Reading an antibody interface with a prolyl isomerase

The target is a peptidyl-prolyl cis-trans isomerase, an enzyme that speeds rotation about the peptide bond preceding proline.

Target sequence: MTDTNSKPEVDAPQGPAPEDLVIEDIVVGDGPEAAPGSTVDVHYLGVEYDSGEEFDSSWSRGQSINFPLQALIAGWQEGIPGMKVGGRRQLIVPPQKAYGPAGGGHQLSGKTLIFVIDLLGVS

The binder is an antibody Fv with this starting sequence: VH: QVQLVQSGAEVKKPGSSVKVSCKASGGLFFKGDSHWVRQAPGQGLEWMGIIYPSDGETYYNQRFKGRVTITADESTSTAYMELSSLRSEDTAVYYCARPLTPAFKVPIIDVWGQGTLVTVSS VL: DIVMTQTPLSLSVTPGQPASISCRSSQSLVDSDGYTNLHWYLQKPGQSPQLLIYEASYRESGVPDRFSGSGSGTDFTLKISRVEAEDVGVYYCMQTLETPRTFGQGTKLEIK

Predicted starting complex, target first:
């Protein structure tokens, strides 16, 4: 049983990175649904696809984040709507929906990223 | 609680160097960018530079060319700013700052250290 | 370097009255993805800067709704609908489109 009260684990991915955004529900919530443009309260875990290395998580800080989707990367803006509060969703985000192609000046440029998102609230 | 805790105030002589530390606490695991900003007494904010701890790339305001070195130690979650060849006009409060999350689509700097007063006097 | 020009440089406001601060950049702050790289900070006396508004118009968590930001391109405005005593400090706009990052000169807000 998946425990959404604790930091998720991400299996090492196999094969080439997907070309498009991949969305997979791990746990479907029963609370309010996030819509495009919602402000979302989330826990998240971020892992680089190719290396398997965790680059950040809100779990390690002990505090969720709360921001309008419009302030966040395109993969989150496209991948979080449709989640319901209490849910857990995995996103595999290609560079064009994260931080762009390699050499773009962001520390995560050129990388395919895996996010596991726990939706804690919507407003 | 996410915090940036900076080293204490320093008094320096002209021509010397200062190295200010900035330790991340509250579970800041990721290799986020670290900005340095200073403020001379009664003056505005002046951006000095940035380091990306993941690959060690740095970008400096050319106003400080050759005098600023920014480094990071991932094992201690600590960034450092060293300013060399100090002058009296380098008297200022020095801040470190960074984004809370890498998920921002633009650079947003929302976590700030408490500031470190560096006084340069003979 | 992108020059950020704030007006006014100081502002004295009776409590309960509105305040408005303008920020003008020397070039558009819209990036290639269409995102605006303009942010507003408040530095209260004796404190570190705190983020108020990001991307021209989004309020940071915990910032009262009497603060609002607007504008696009090169012209931006921070408004306070009803000034309170706790709003005293220096307000800065900041661009993050390019390095070096640059701030406006600051606008000192006082009560009177």

The site combines aromatic and aliphatic residues (Y44, F55, F67, L72, I73, W76, Y99, F115) with polar ones such as D56, R61, Q70 and Q107. Binder residues are marked HC or LC for the heavy or light chain, and unmarked residues belong to the target. Numbering runs sequentially along each chain, without an antibody scheme. Every structure and change in binding here is a computational prediction, unconfirmed by measurement. Each mutant is compared with the parent sequence, meaning the best design so far.

1. What change in predicted affinity results from HC F30T? It holds steady. This CDR-H1 phenylalanine only grazes F55, and threonine makes no lasting contact, while HC K31 takes up packing on F55. The ring appears to contribute little here, and the parent sequence stays.

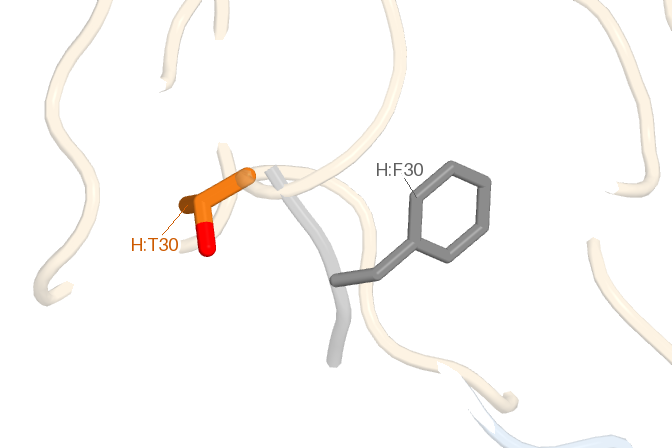
HC F30T is shown with the old binder laid onto the new pose and no target residue near enough to draw; close-ups show old side chains in gray, new ones in orange and target residues in blue. Each close-up shows one of several predicted models, with close polar atoms joined by dashes; only those that persist from model to model count as bonds in the text.

2. Where does the HC D33H/LC Y54L mutant land relative to the parent sequence? On par, by prediction. In CDR-H1, histidine trades aspartate's faint contact with Q107 for packing on H106. In the LC framework, leucine keeps tyrosine's contact with A71 but loses F67 and P68. Gains and losses may cancel, and neither mutation is kept.

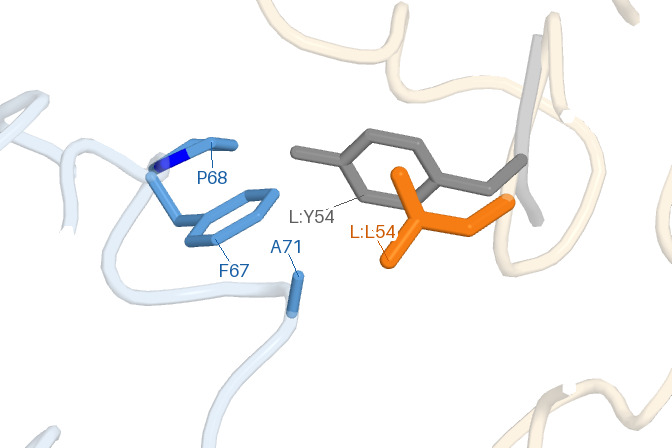
LC Y54L is shown with target F67, P68 and A71.

3. Would swapping the parent sequence for the HC F30I mutant improve predicted binding? No, it is a lateral move and is not adopted. A glancing contact with F55 becomes one with D56, and HC P102 gains packing on Y44. Aromatic, polar and aliphatic side chains fare alike, suggesting a peripheral position.

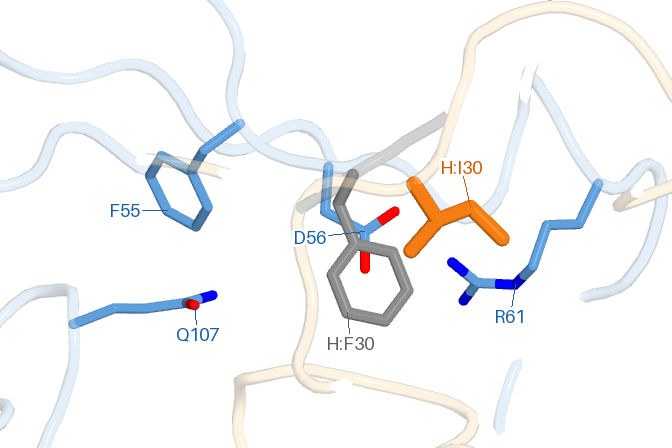
HC F30I is shown with target F55, D56, R61 and Q107.

4. Should the HC G32K mutant bind worse than the parent sequence? No, it is predicted to bind about equally. The CDR-H1 glycine just brushes Q107, whereas lysine lies against D56 and forms a salt bridge with it. Its charge also comes close to the positive R61, which may offset the attraction. Glycine stays.

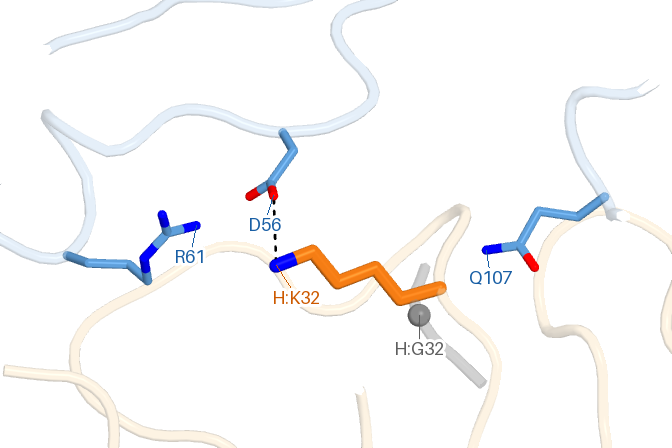
HC G32K is shown with target D56, R61 and Q107.

5. If we make HC D110T/LC Y58W, do we lose affinity? No, predicted affinity is kept. Threonine in CDR-H3 gives up only a marginal contact with F67. Tryptophan in CDR-L2 rests on P68 and Q70 as tyrosine does, but lacks the hydrogen bond to Q70, so that bond seems dispensable in this setting. Neither mutation goes forward.

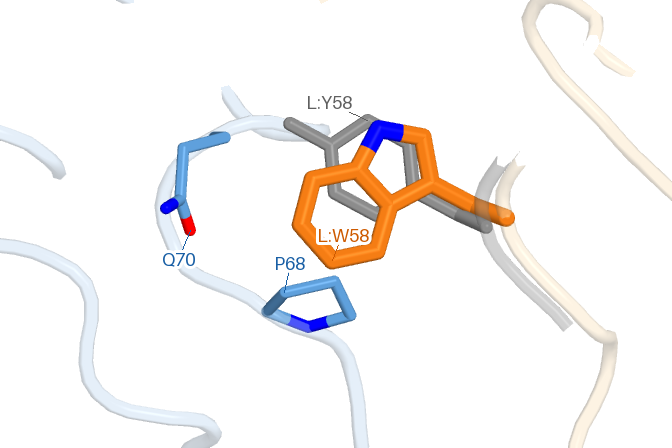
LC Y58W is shown with target P68 and Q70.

6. After HC F104R, does the binder hold the target more or less tightly? Far more tightly, by prediction, and this mutant becomes the parent sequence. Both the old and new CDR-H3 side chains lie against F67. Nearby, HC K105 gains packing on I73, while LC Y54 leaves F67 and LC E55 leaves A71. Arginine beside an aromatic ring could form a cation-pi interaction, but the contacts alone do not explain so large a gain.

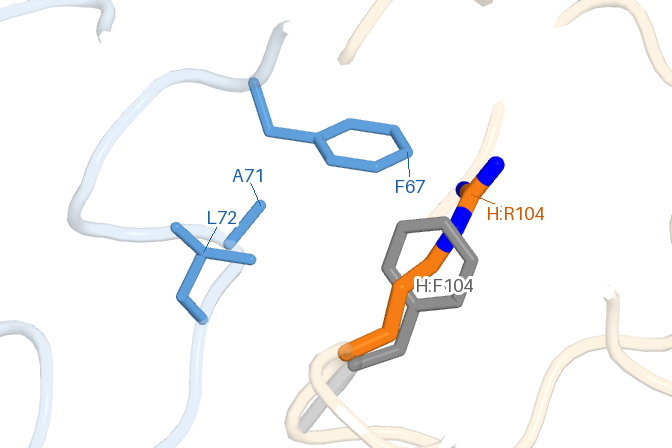
HC F104R is shown with target F67, A71 and L72.

7. What happens to predicted affinity with HC F29W/T101G? It falls sharply, and the pair is dropped. In the parent sequence, HC F29 in CDR-H1 sits against F55 and D56, and HC T101 in CDR-H3 hydrogen-bonds to Y44 and D56. The mutant cannot be placed reliably on the target, so its contacts are unknown. Glycine removes the hydroxyl and may loosen the loop, while tryptophan may crowd its neighbors; either or both could be responsible.

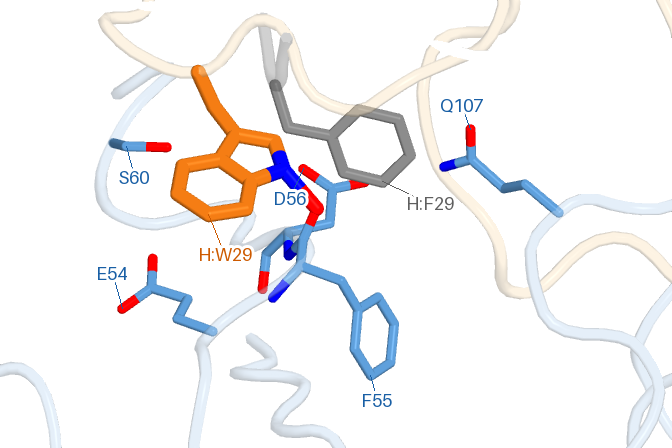
HC F29W is shown with target E54, F55, D56, S60 and Q107.

8. Where does the LC E60L mutant stand against the parent sequence? Below it in predicted binding, so glutamate stays. Either side chain at this CDR-L2 position only skims F67. LC Y54 regains F67 and HC K105 loses its packing on L72, shifts that do not clearly explain the decline. The position may suit a charged side chain better than a greasy one with little to bury against.

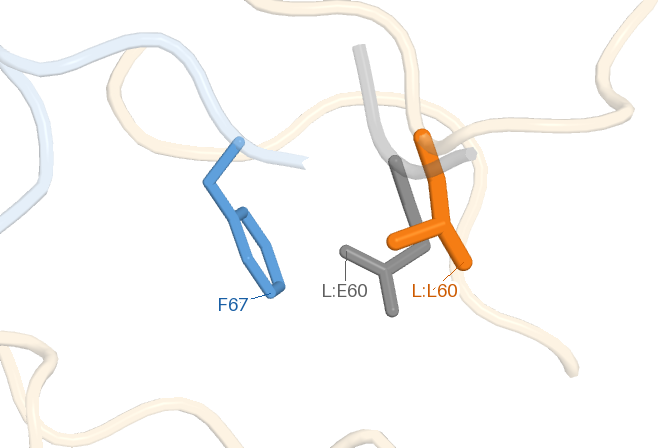
LC E60L is shown with target F67.

9. Would replacing the parent sequence with the HC Y52H/LC E60I mutant improve binding? No, it is a predicted setback and is set aside. The CDR-H2 tyrosine lies along G105, H106 and Q107 and hydrogen-bonds to the G105 backbone, whereas histidine keeps only Q107. Isoleucine, like glutamate, hardly reaches F67, and HC K105 loses its hold on Q70 and its packing on A71. The mutations are not separated, though the result fits a cost for hydrophobic replacements of LC E60.

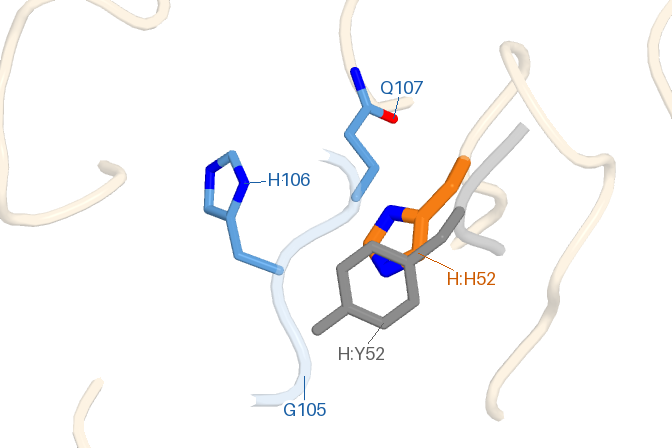
HC Y52H is shown with target G105, H106 and Q107.

10. Should we expect the HC F29K mutant to bind worse than the parent sequence? No, modelled binding is about the same. Lysine leans on E54 in place of phenylalanine's F55 and D56, while HC F30 settles against D56 and Q107. That neighboring ring may compensate for the one removed. The parent sequence is unchanged.

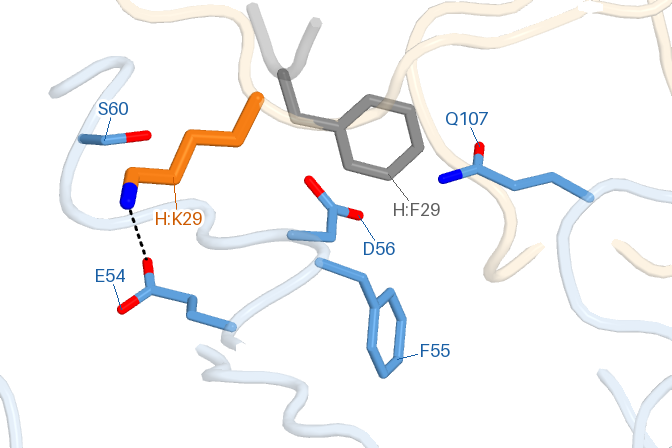
HC F29K is shown with target E54, F55, D56, S60 and Q107.

11. If we make HC A103I, do we lose affinity? No, we gain predicted affinity, and the mutation is carried forward. This CDR-H3 alanine touches W76 and makes a backbone-to-backbone hydrogen bond with I73. Isoleucine keeps both and also reaches Y44, I65 and F115. It probably fills a hydrophobic pocket that alanine leaves partly empty, outweighing the lost HC Y52 bond to G105 and the lost HC K105 packing on L72 and I73.

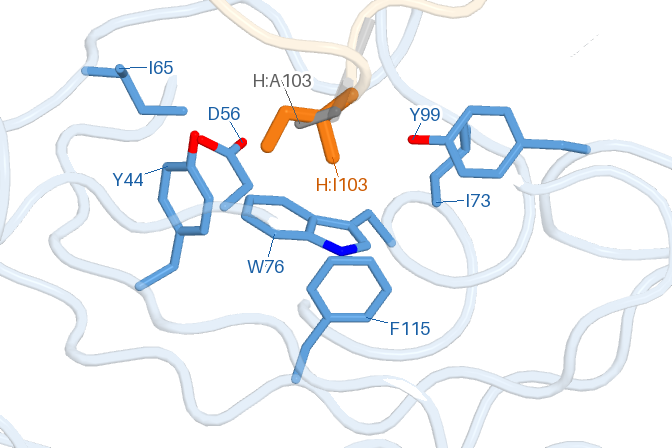
HC A103I is shown with target residues including Y44, I65, I73, W76 and F115.

12. After HC F30N/LC S61Y, is binding tighter or looser? Apparently neither; computed binding looks unchanged. Asparagine gives up phenylalanine's packing on Q107, while tyrosine in CDR-L2 rests on N66, which serine scarcely meets. The effects may be small or may balance, and the pair is not kept.

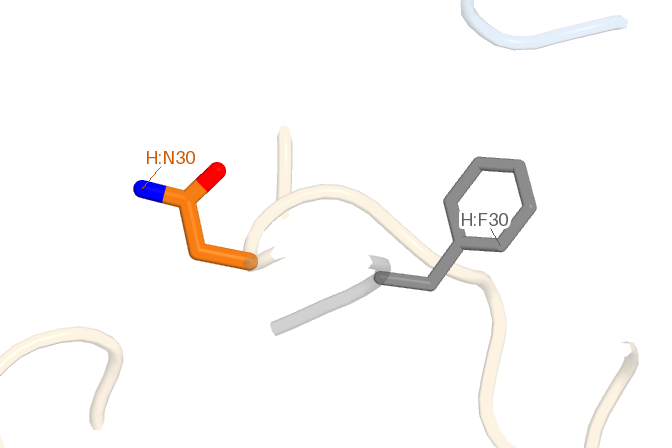
HC F30N is shown with the old binder laid onto the new pose and no target residue near enough to draw.

13. How does predicted affinity respond to HC L100D? It falls, so leucine stays. This CDR-H3 leucine lies against R61. With aspartate, that packing gives way to a backbone hydrogen bond, no salt bridge appears, and HC G27 loses its backbone bond to S60. Arginine offers a hydrocarbon stem as well as a charge, and nonpolar contact seems the more useful here.

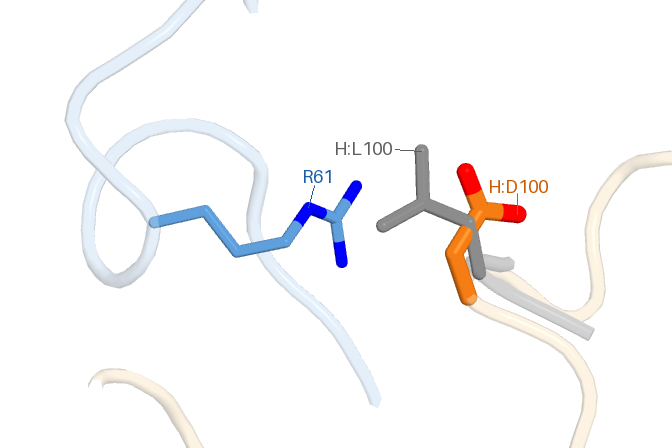
HC L100D is shown with target R61.

14. Where does the HC P53S/LC Y58H mutant land relative to the parent sequence? Below it, by prediction, and it is dropped. Serine loses the CDR-H2 proline's light touch on Q107, while histidine keeps tyrosine's packing on P68 and adds Q70. These contacts do not account for the decline. Lost proline rigidity or the smaller, more polar ring could contribute.

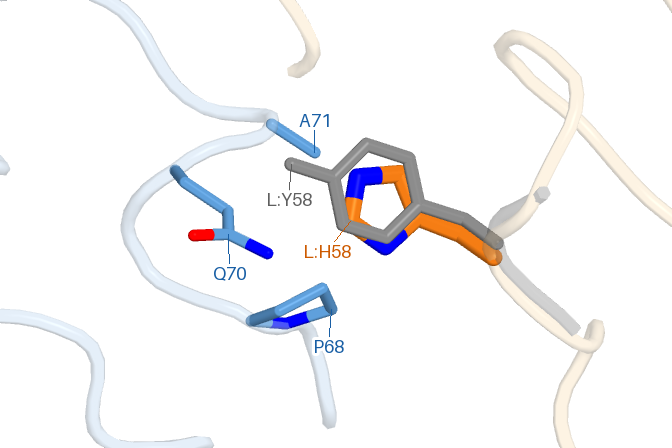
LC Y58H is shown with target P68, Q70 and A71.

15. Would swapping the parent sequence for the HC F29S/Y52D mutant improve binding? Yes, it is a predicted improvement, and both mutations go forward. Serine exchanges phenylalanine's packing on F55, D56 and Q107 for a hydrogen bond to the S57 backbone, and HC F30 now meets D56. The CDR-H2 tyrosine by now only grazes G105, and aspartate likewise grazes Q107. A small polar residue may let CDR-H1 seat better, but neither mutation can be credited alone.

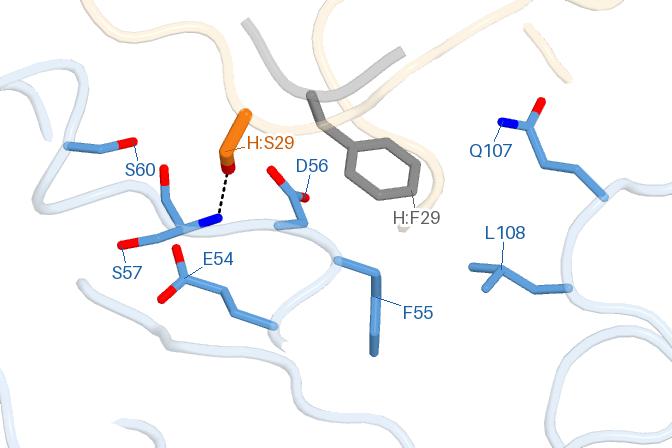
HC F29S is shown with target residues including F55, D56, S57 and Q107.

16. Should the LC S61T mutant bind worse than the parent sequence? No, it is expected to bind about the same. Serine and threonine both hydrogen-bond to the N66 backbone, so the extra methyl group seems to add nothing. Serine stays.

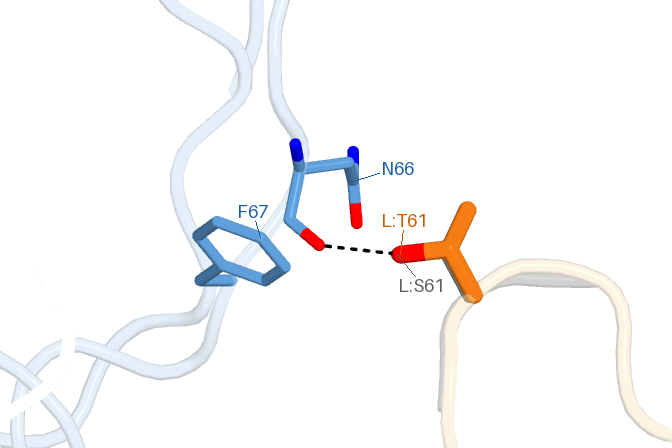
LC S61T is shown with target N66 and F67.

The best design in the series carries HC F29S/Y52D/A103I/F104R. It has a confidently modelled interface and is predicted to bind far better than the start.

Final sequence: VH: QVQLVQSGAEVKKPGSSVKVSCKASGGLSFKGDSHWVRQAPGQGLEWMGIIDPSDGETYYNQRFKGRVTITADESTSTAYMELSSLRSEDTAVYYCARPLTPIRKVPIIDVWGQGTLVTVSS VL: DIVMTQTPLSLSVTPGQPASISCRSSQSLVDSDGYTNLHWYLQKPGQSPQLLIYEASYRESGVPDRFSGSGSGTDFTLKISRVEAEDVGVYYCMQTLETPRTFGQGTKLEIK

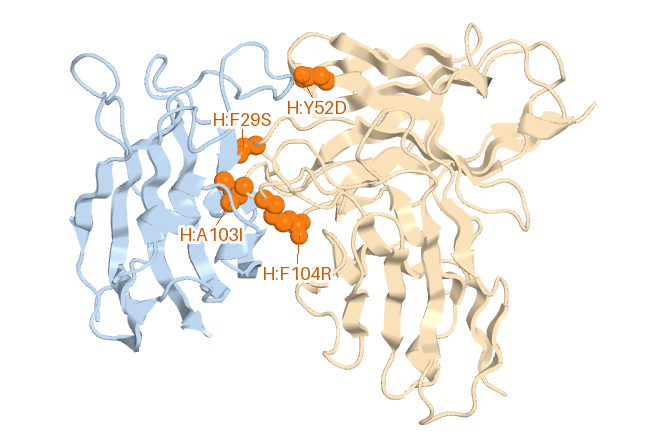
The whole final complex is shown with the target in pale blue, the binder in pale orange and the side chains of HC F29S/Y52D/A103I/F104R as orange spheres.

Against this target, the predictions favor an interface carried by CDR-H3. The clearest preferences are arginine over phenylalanine at HC 104, beside F67, and isoleucine over alanine at HC 103, among Y44, L72, W76 and F115. Around them, the best design keeps the nonpolar HC L100 on R61, the hydroxyl-bearing HC T101 bonded to Y44 and D56, and HC P102 against F55 and Y99. Backbone hydrogen bonds tie HC I103 to I73 and HC K105 to A71.

At the edges, the predictions favor serine at HC 29 together with aspartate at HC 52, glutamate at LC 60, and probably a large aromatic ring at LC 58. HC 30 and LC 61 appear tolerant. They disfavor hydrophobic replacements at LC 60, aspartate at HC 100, and the combinations HC F29W/T101G and HC P53S/LC Y58H. Simply placing an opposite charge beside D56 or R61 brings no predicted gain.